The starting design is an antibody Fv that sits on its target, a bacterial BrnT family toxin, mainly through its heavy-chain loops. All structures and effects on binding here are computed estimates, and none has been tested experimentally.

Target sequence: MILFEWDKAKAETNRRKHGITFEESTTVFDDAYAVFREDRVIDGELRWHVIGVASNMTVLLVAHTLRDPSVGPDEVIRIISARVATRKEKILYDENRTKDLG

Starting design: VH: QVQLQQSGPRLVRPSQTLSLTCAISGDSVDSSGSQWSWIRQSPSRGLEWLGRTFYHFGWENDYAVSVKSRITVNPDTSRNQFTLQLNSVTPEDTALYYCARVKKSLYSGNNFYLDYWGQGTLVTVSS VL: QSALTQPASVSGSPGQSITISCTGTSSDVGDDLVVNWYQQHPDKAPKVLLFENYKMISGVSSRFSGSKSGNTASLTISGLQAEDQADYHCSSVTTRRTMVFGGGTKLTVL

In silico complex, binder last:
Amino acid sequence: MILFEWDKAKAETNRRKHGITFEESTTVFDDAYAVFREDRVIDGELRWHVIGVASNMTVLLVAHTLRDPSVGPDEVIRIISARVATRKEKILYDENRTKDLG
Amino acid sequence: QVQLQQSGPRLVRPSQTLSLTCAISGDSVDSSGSQWSWIRQSPSRGLEWLGRTFYHFGWENDYAVSVKSRITVNPDTSRNQFTLQLNSVTPEDTALYYCARVKKSLYSGNNFYLDYWGQGTLVTVSS
Amino acid sequence: QSALTQPASVSGSPGQSITISCTGTSSDVGDDLVVNWYQQHPDKAPKVLLFENYKMISGVSSRFSGSKSGNTASLTISGLQAEDQADYHCSSVTTRRTMVFGGGTKLTVL
């Protein structure tokens, strides 16, 4: 089971700045073609990016961390920010989606 | 709790189409977090994954290379089920067939695993 | 030949630890092997125990553990019990998004 958490103040700032709610951003994690990439380590914690399609059909980049990436049945994902993917990021997504088909 | 209930004929003649149905309870066939797969098992080949169907802004499929030319996996949202069709069967297609739910492994590339399985249907292909 | 190779059988006595290997033998399963492990009792469907090499499914006993070294993944069962007698299968996903299984390992508890 995947659990999501976030800072409520950051979620509101993100909604104002980018027009994306964190609730909406969690649907990217259900995308079969989502592209996961390590971004960087901040204060000893690995930050990830996921590029994927949200339930409203918008391609997003979602910055997040794994709270306890250990051996266990559940993952806790902390959402840090969410925005519409850039053109280059959409290209990466499309390339990943089609590479094994053709 | 997710349960998968299989149905379909247990005897199929060579050159015909094998058709099986998997009814889902406790989840929806069009759920964005779940995918749906068929697997078969025989003494000579062990477990063989056949293919999957999933909803991603439309229905998509991935099929095993060995059966790709003969297989179709179809969802049926109105009955909350999915089906296997395997065309032009031979005695080599005799096996115990399973349906299963697929879960994606998020940080392991495109990896996935099968967390709920149907009860199995032994299908014999014979004259 | 399967892209994943398992020993055909292993055996152990109650209370012992045993290990079942799963080796990637083809580039189809990539350079960084990721396996899932299934237990199958006679006349039953397989049941997933571990995913992503070592992550446990909820409700699975901590006696089951997984590891990977190079292109070989291992399932270890500690404190072997009679109910552990079953077939064990590893699986992985190819670079073409297809799943493959190892040949399976029959565990006998003596």

Numbering runs sequentially along each chain and follows no antibody scheme. In CDR-H2, heavy-chain Phe54, His56 and Glu60 gather around Tyr33 in a target loop, with His56 hydrogen-bonding to target Asp31 and Tyr93, and Glu60 forming a salt bridge with target Arg97. Heavy-chain Ser32 and Lys104 hydrogen-bond to the same stretch, and light-chain Arg97 leans on Tyr33. Heavy-chain Phe57 covers target Val53, Ser55 and Met57, while heavy-chain Leu106 and Tyr107 meet a largely hydrophobic surface around target Phe36. Each step mutates the incumbent, the best design so far.

Taken on its own, light-chain R97E appears to disfavor predicted binding strongly. The CDR-L3 arginine lies against target Tyr33, and with glutamate the complex cannot be modeled reliably, so there are no new contacts to read. Repulsion from nearby target Asp100 could contribute, but that is an inference.

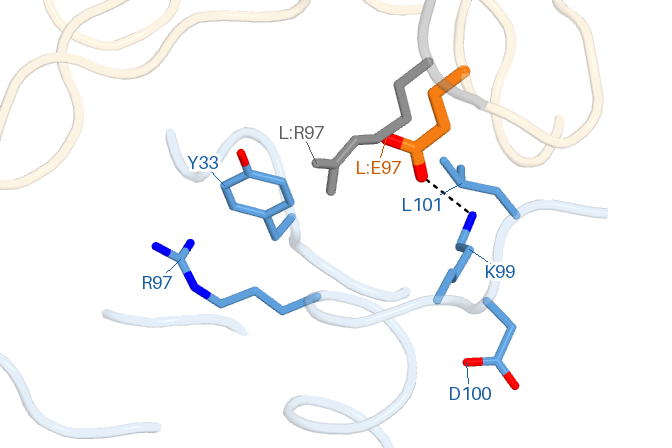
Light-chain R97E near target Tyr33, Arg97 and Asp100, with the old side chain gray, the new one orange and target residues blue. Here and below, any dashes link polar atoms that lie close in one sampled model; the description keeps to bonds found in a majority of the models.

Light-chain R97D, set against the incumbent, is predicted to be far worse. Aspartate puts the same negative charge on a shorter side chain, with little surface to offer target Tyr33. Again the Fv has no trustworthy placement, and the starting design stays.

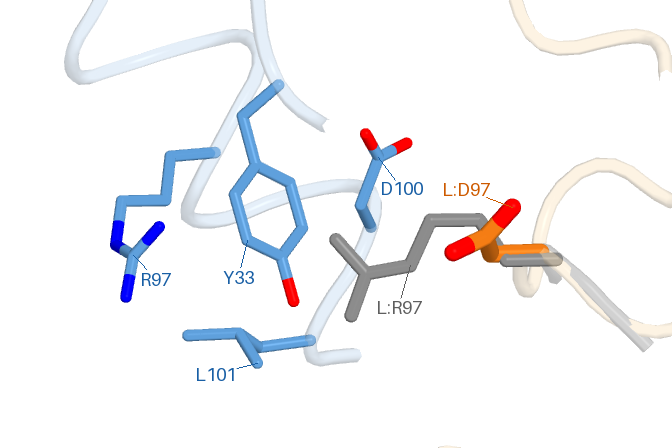
Light-chain R97D with target Tyr33, Arg97, Asp100 and Leu101.

With H56K on the heavy chain, predicted binding is sharply down. Histidine rests against target Asp31 and Tyr33 and hydrogen-bonds to Asp31 and Tyr93. Lysine might seem a natural partner for an aspartate, but this variant yields no dependable complex. Probably a flexible amine cannot reproduce the geometry of a compact ring that both donates and accepts hydrogen bonds.

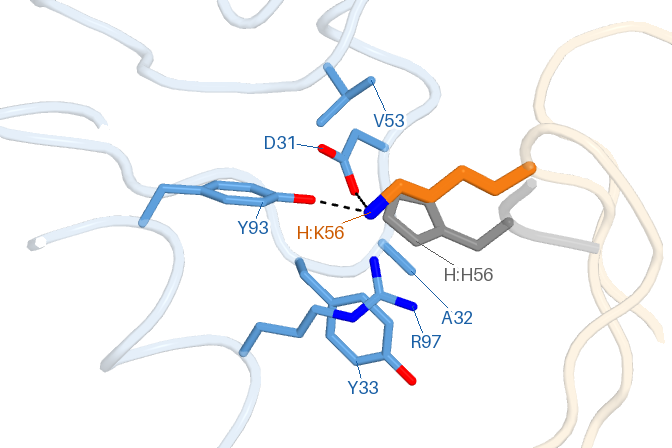
Heavy-chain H56K beside target Asp31, Tyr33 and Tyr93.

In the next step, heavy-chain Y107N, the modeled binder performs like the incumbent. Tyrosine touches target Phe36, Trp48, His64 and Leu66 and hydrogen-bonds to His64, whereas asparagine keeps only Trp48 and Leu66. Elsewhere, heavy-chain Lys104 loses its bond to the target Asp31 backbone, and light-chain Arg97 gains contact with target Arg97. The contacts do not explain why these losses cost so little. Tyrosine is retained.

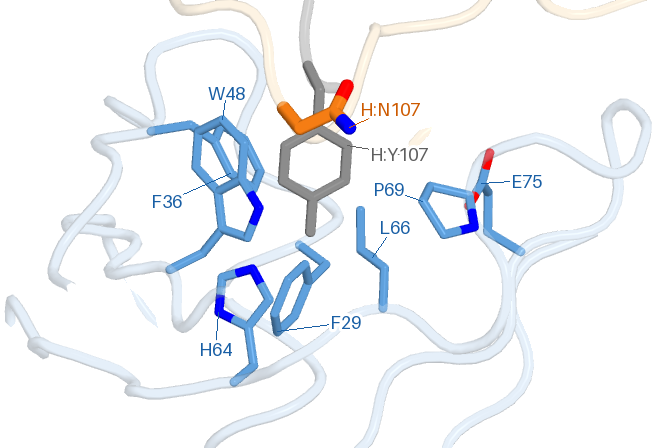
Heavy-chain Y107N among target Phe36, Trp48, His64 and Leu66.

The heavy-chain K104R variant is predicted to bind better than the incumbent, and replaces it. Lysine hydrogen-bonds to the target backbone at Asp31 and Ala32, while arginine does so at Phe29 and Asp31. Its broad, planar guanidinium may suit this array of carbonyls better. CDR-H2 also adjusts: heavy-chain His56 trades its Asp31 bond and Tyr33 contact for contact with target Asp30 and a bond to the Val53 backbone. Heavy-chain Phe57 reaches target Ala54, and heavy-chain Glu60 no longer presses against Tyr33.

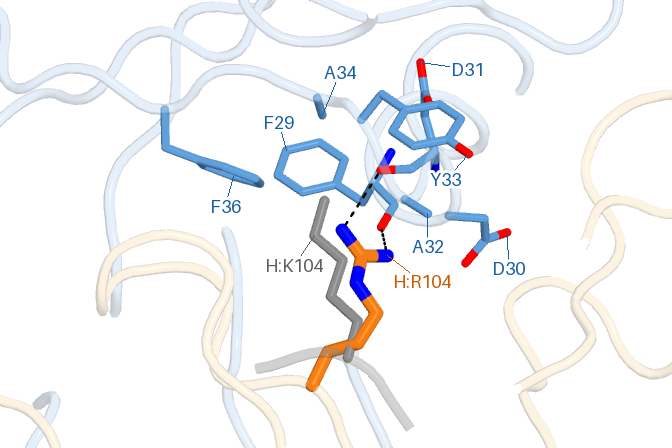
Heavy-chain K104R alongside target Phe29, Asp31 and Ala32.

By itself, light-chain R97L appears neutral for predicted binding. In this incumbent the arginine touches target Tyr33 and hydrogen-bonds to the backbone of target Arg97 and Lys99. Leucine keeps only the Tyr33 contact, suggesting that the bonds and positive charge are dispensable here. The mutation is not carried forward.

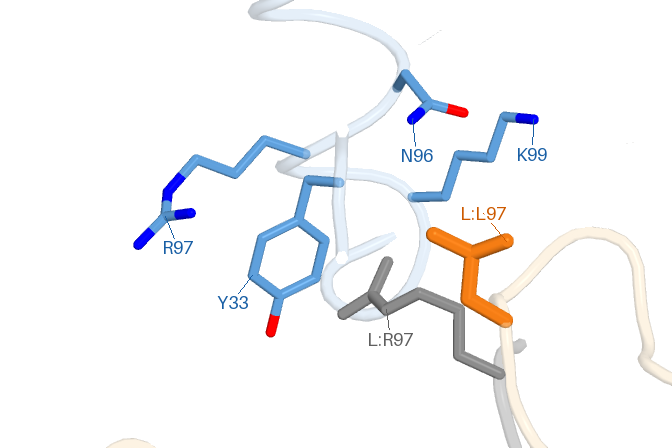
Light-chain R97L with target Tyr33, Asn96, Arg97 and Lys99.

Heavy-chain F57G, compared with the incumbent, comes out worse in the prediction. The phenyl ring spreads over target Val53, Ala54, Ser55 and Met57, whereas glycine only grazes Met57. Lost burial is the likely cost, perhaps compounded by a more flexible CDR-H2.

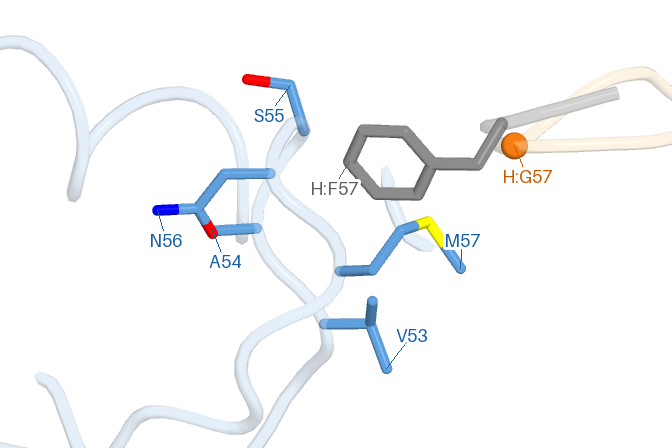
Heavy-chain F57G facing target Val53, Ala54, Ser55 and Met57.

With R104A on the heavy chain, computed binding falls below the incumbent's. Alanine cannot reach the backbone of target Phe29 and Asp31 and makes no persistent contact. Heavy-chain Glu60 settles back against target Tyr33, evidently without making up the difference. This argues for a long hydrogen-bond donor at 104.

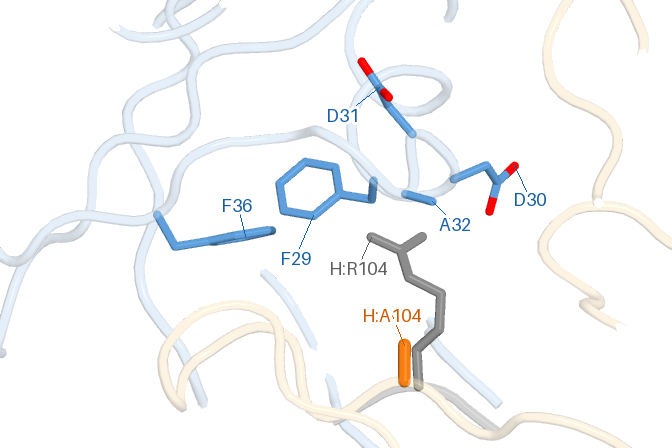
Heavy-chain R104A near target Phe29, Asp31 and Ala32.

Given heavy-chain Y107F, the modeled binder underperforms the incumbent by a wide margin. Removing the hydroxyl removes the bond to target His64, and the ring also leaves Phe36, Trp48 and His64, keeping Leu66 and Glu75. Heavy-chain Arg104 gains a bond to the target Ala32 backbone. The missing hydroxyl is an incomplete explanation, because asparagine also lacks the His64 bond and is tolerated. Losing Trp48 may matter more, though the two mutations sit in different backgrounds.

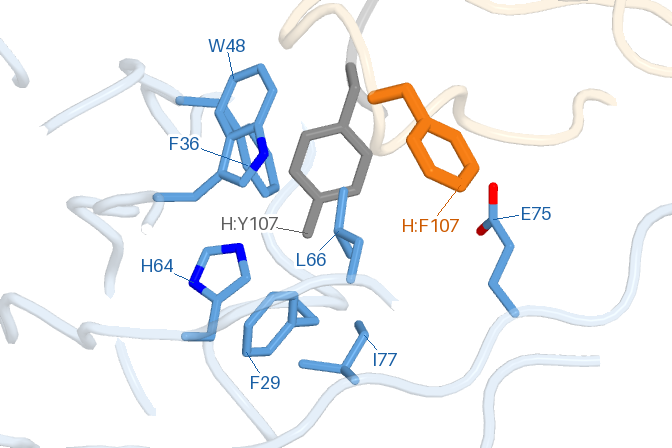
Heavy-chain Y107F among target Phe36, Trp48, His64, Leu66 and Glu75.

The heavy-chain F57N variant is judged equivalent to the incumbent in predicted binding. Asparagine gives up target Val53 but stays against Ser55 and Met57 and hydrogen-bonds to the Ala54 backbone. Read alongside glycine, this suggests that the site needs a side chain, but that a polar bond can stand in for some hydrophobic contact. Phenylalanine stays.

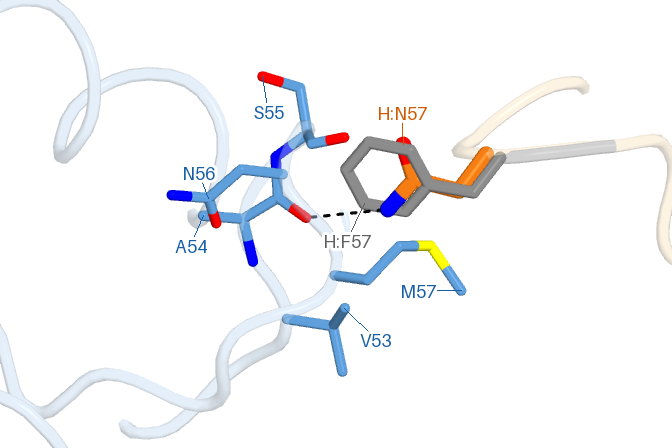
Heavy-chain F57N facing target Val53, Ala54, Ser55 and Met57.

Taken alone, light-chain T98L appears to leave predicted binding unchanged. Neither threonine nor leucine engages the target consistently from this CDR-L3 position, so the added hydrophobic surface presumably has nothing to bury against. The incumbent stands.

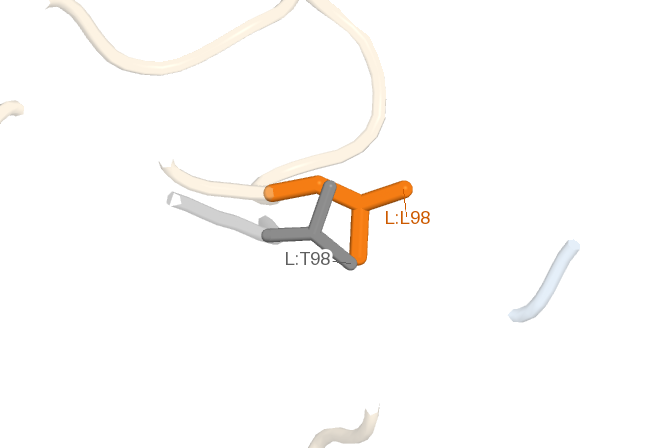
Light-chain T98L, with no target residue near enough to be drawn.

Heavy-chain H56F, set against the incumbent, is predicted to be worse. Phenylalanine preserves histidine's contacts with target Asp30, Asp31 and Val53 but cannot make its hydrogen bond to the Val53 backbone. A nonpolar ring beside acidic side chains probably also displaces their water without offering a replacement partner.

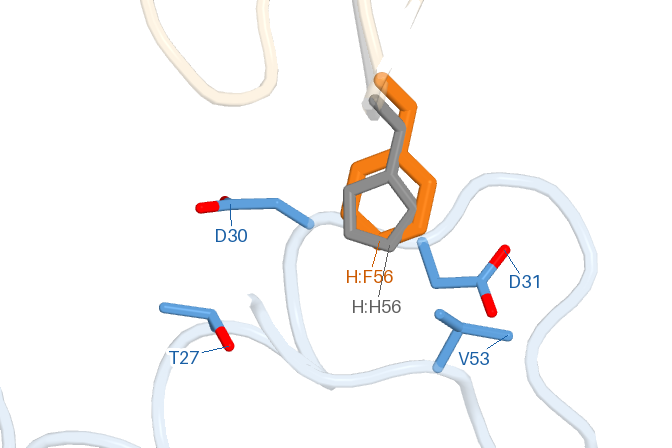
Heavy-chain H56F beside target Asp30, Asp31 and Val53.

With G109S on the heavy chain, predicted binding goes up, making this the new incumbent. Glycine has no lasting contact, whereas serine hydrogen-bonds to the backbone of Phe36 in a target strand. The Fv also shifts: heavy-chain His56 releases target Asp30 and the Val53 backbone, regaining its bonds to Asp31 and Tyr93 and its contact with Tyr33, while heavy-chain Phe57 leaves target Ala54. The gain could come from the new bond, the reseating or both.

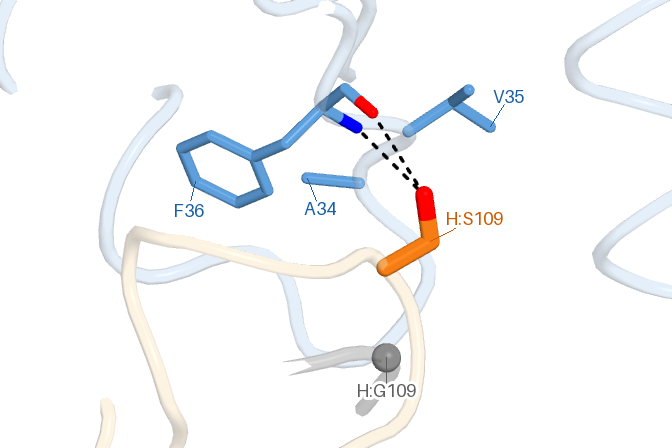
Heavy-chain G109S next to target Ala34, Val35 and Phe36.

Carrying light-chain R97M, the binder is expected to underperform the incumbent badly. Arginine lies on target Tyr33 and bonds to the backbone of target Arg97, while methionine leaves the placement of the Fv uncertain. Since leucine is tolerated in the previous incumbent, lost charge alone is a poor explanation, and the contacts supply no better one.

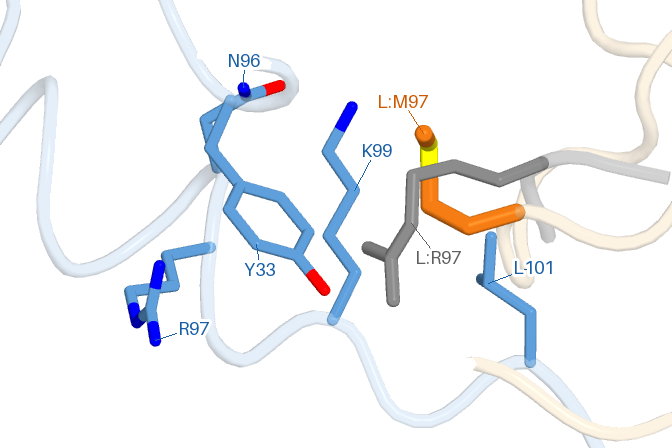
Light-chain R97M with target Tyr33, Asn96 and Arg97.

The heavy-chain H56F variant, now in the Ser109 background, is again predicted to bind worse. Histidine's bonds to target Asp31 and Tyr93 and its contact with Tyr33 give way to a ring resting on Asp30, Asp31 and Val53. Heavy-chain Glu60 also loses its packing against Tyr33, and heavy-chain Arg104 its bond to the target Ala34 backbone. Histidine's polar nitrogens seem to matter in either seating.

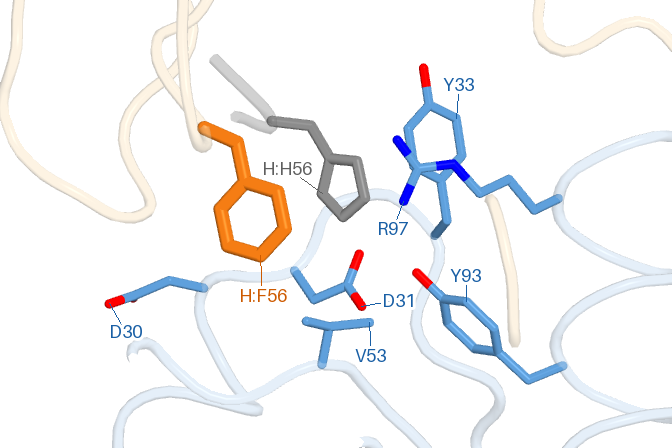
Heavy-chain H56F beside target Asp30, Asp31, Tyr33, Val53 and Tyr93.

On its own, heavy-chain Y107W appears to favor binding in the model, and it is kept. In this incumbent, tyrosine touches only target Trp48 and Leu66. Tryptophan holds both and extends to Arg67, Asp68 and Pro69, while light-chain Ser58 comes against target Pro73. The larger indole plausibly buries more surface without surrendering Trp48, as phenylalanine does.

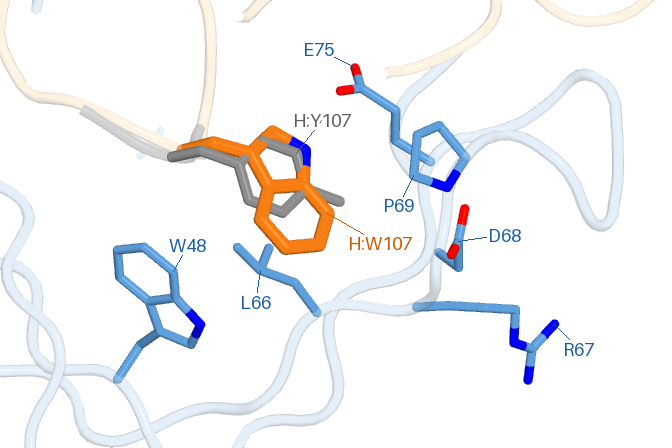
Heavy-chain Y107W among target Trp48, Leu66, Arg67, Asp68 and Pro69.

The highest-ranked variant of the series is heavy-chain K104R+Y107W+G109S, with the light chain unchanged. It is predicted to bind far better than the start, and its interface is modeled with confidence.

Final design: VH: QVQLQQSGPRLVRPSQTLSLTCAISGDSVDSSGSQWSWIRQSPSRGLEWLGRTFYHFGWENDYAVSVKSRITVNPDTSRNQFTLQLNSVTPEDTALYYCARVKRSLWSSNNFYLDYWGQGTLVTVSS VL: QSALTQPASVSGSPGQSITISCTGTSSDVGDDLVVNWYQQHPDKAPKVLLFENYKMISGVSSRFSGSKSGNTASLTISGLQAEDQADYHCSSVTTRRTMVFGGGTKLTVL

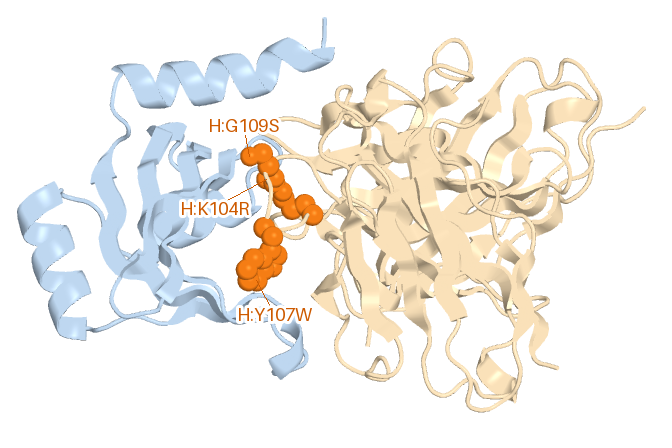
The whole final complex, with the target pale blue, the binder pale orange and the side chains that differ from the start as orange spheres.

The predictions favor a binder that hydrogen-bonds along the target's Phe29 to Phe36 stretch and covers the surface around Trp48 and Leu66. On the heavy chain, that means a long donor at 104, preferably arginine, serine at 109 to meet the strand backbone, histidine at 56 for target Asp31 and Tyr33, and tryptophan at 107 reaching toward target Pro69. Heavy-chain position 57 accepts phenylalanine or asparagine. Heavy-chain Phe54, Glu60 and Leu106 also belong to the modeled interface, though no mutation tests them. Arginine is the safest choice at light-chain 97, where it ends up against target Tyr33 and salt-bridged to Asp100. The predictions disfavor acids or methionine there and, on the heavy chain, lysine or phenylalanine at 56, phenylalanine at 107, and cutting back the side chain at 57 or 104.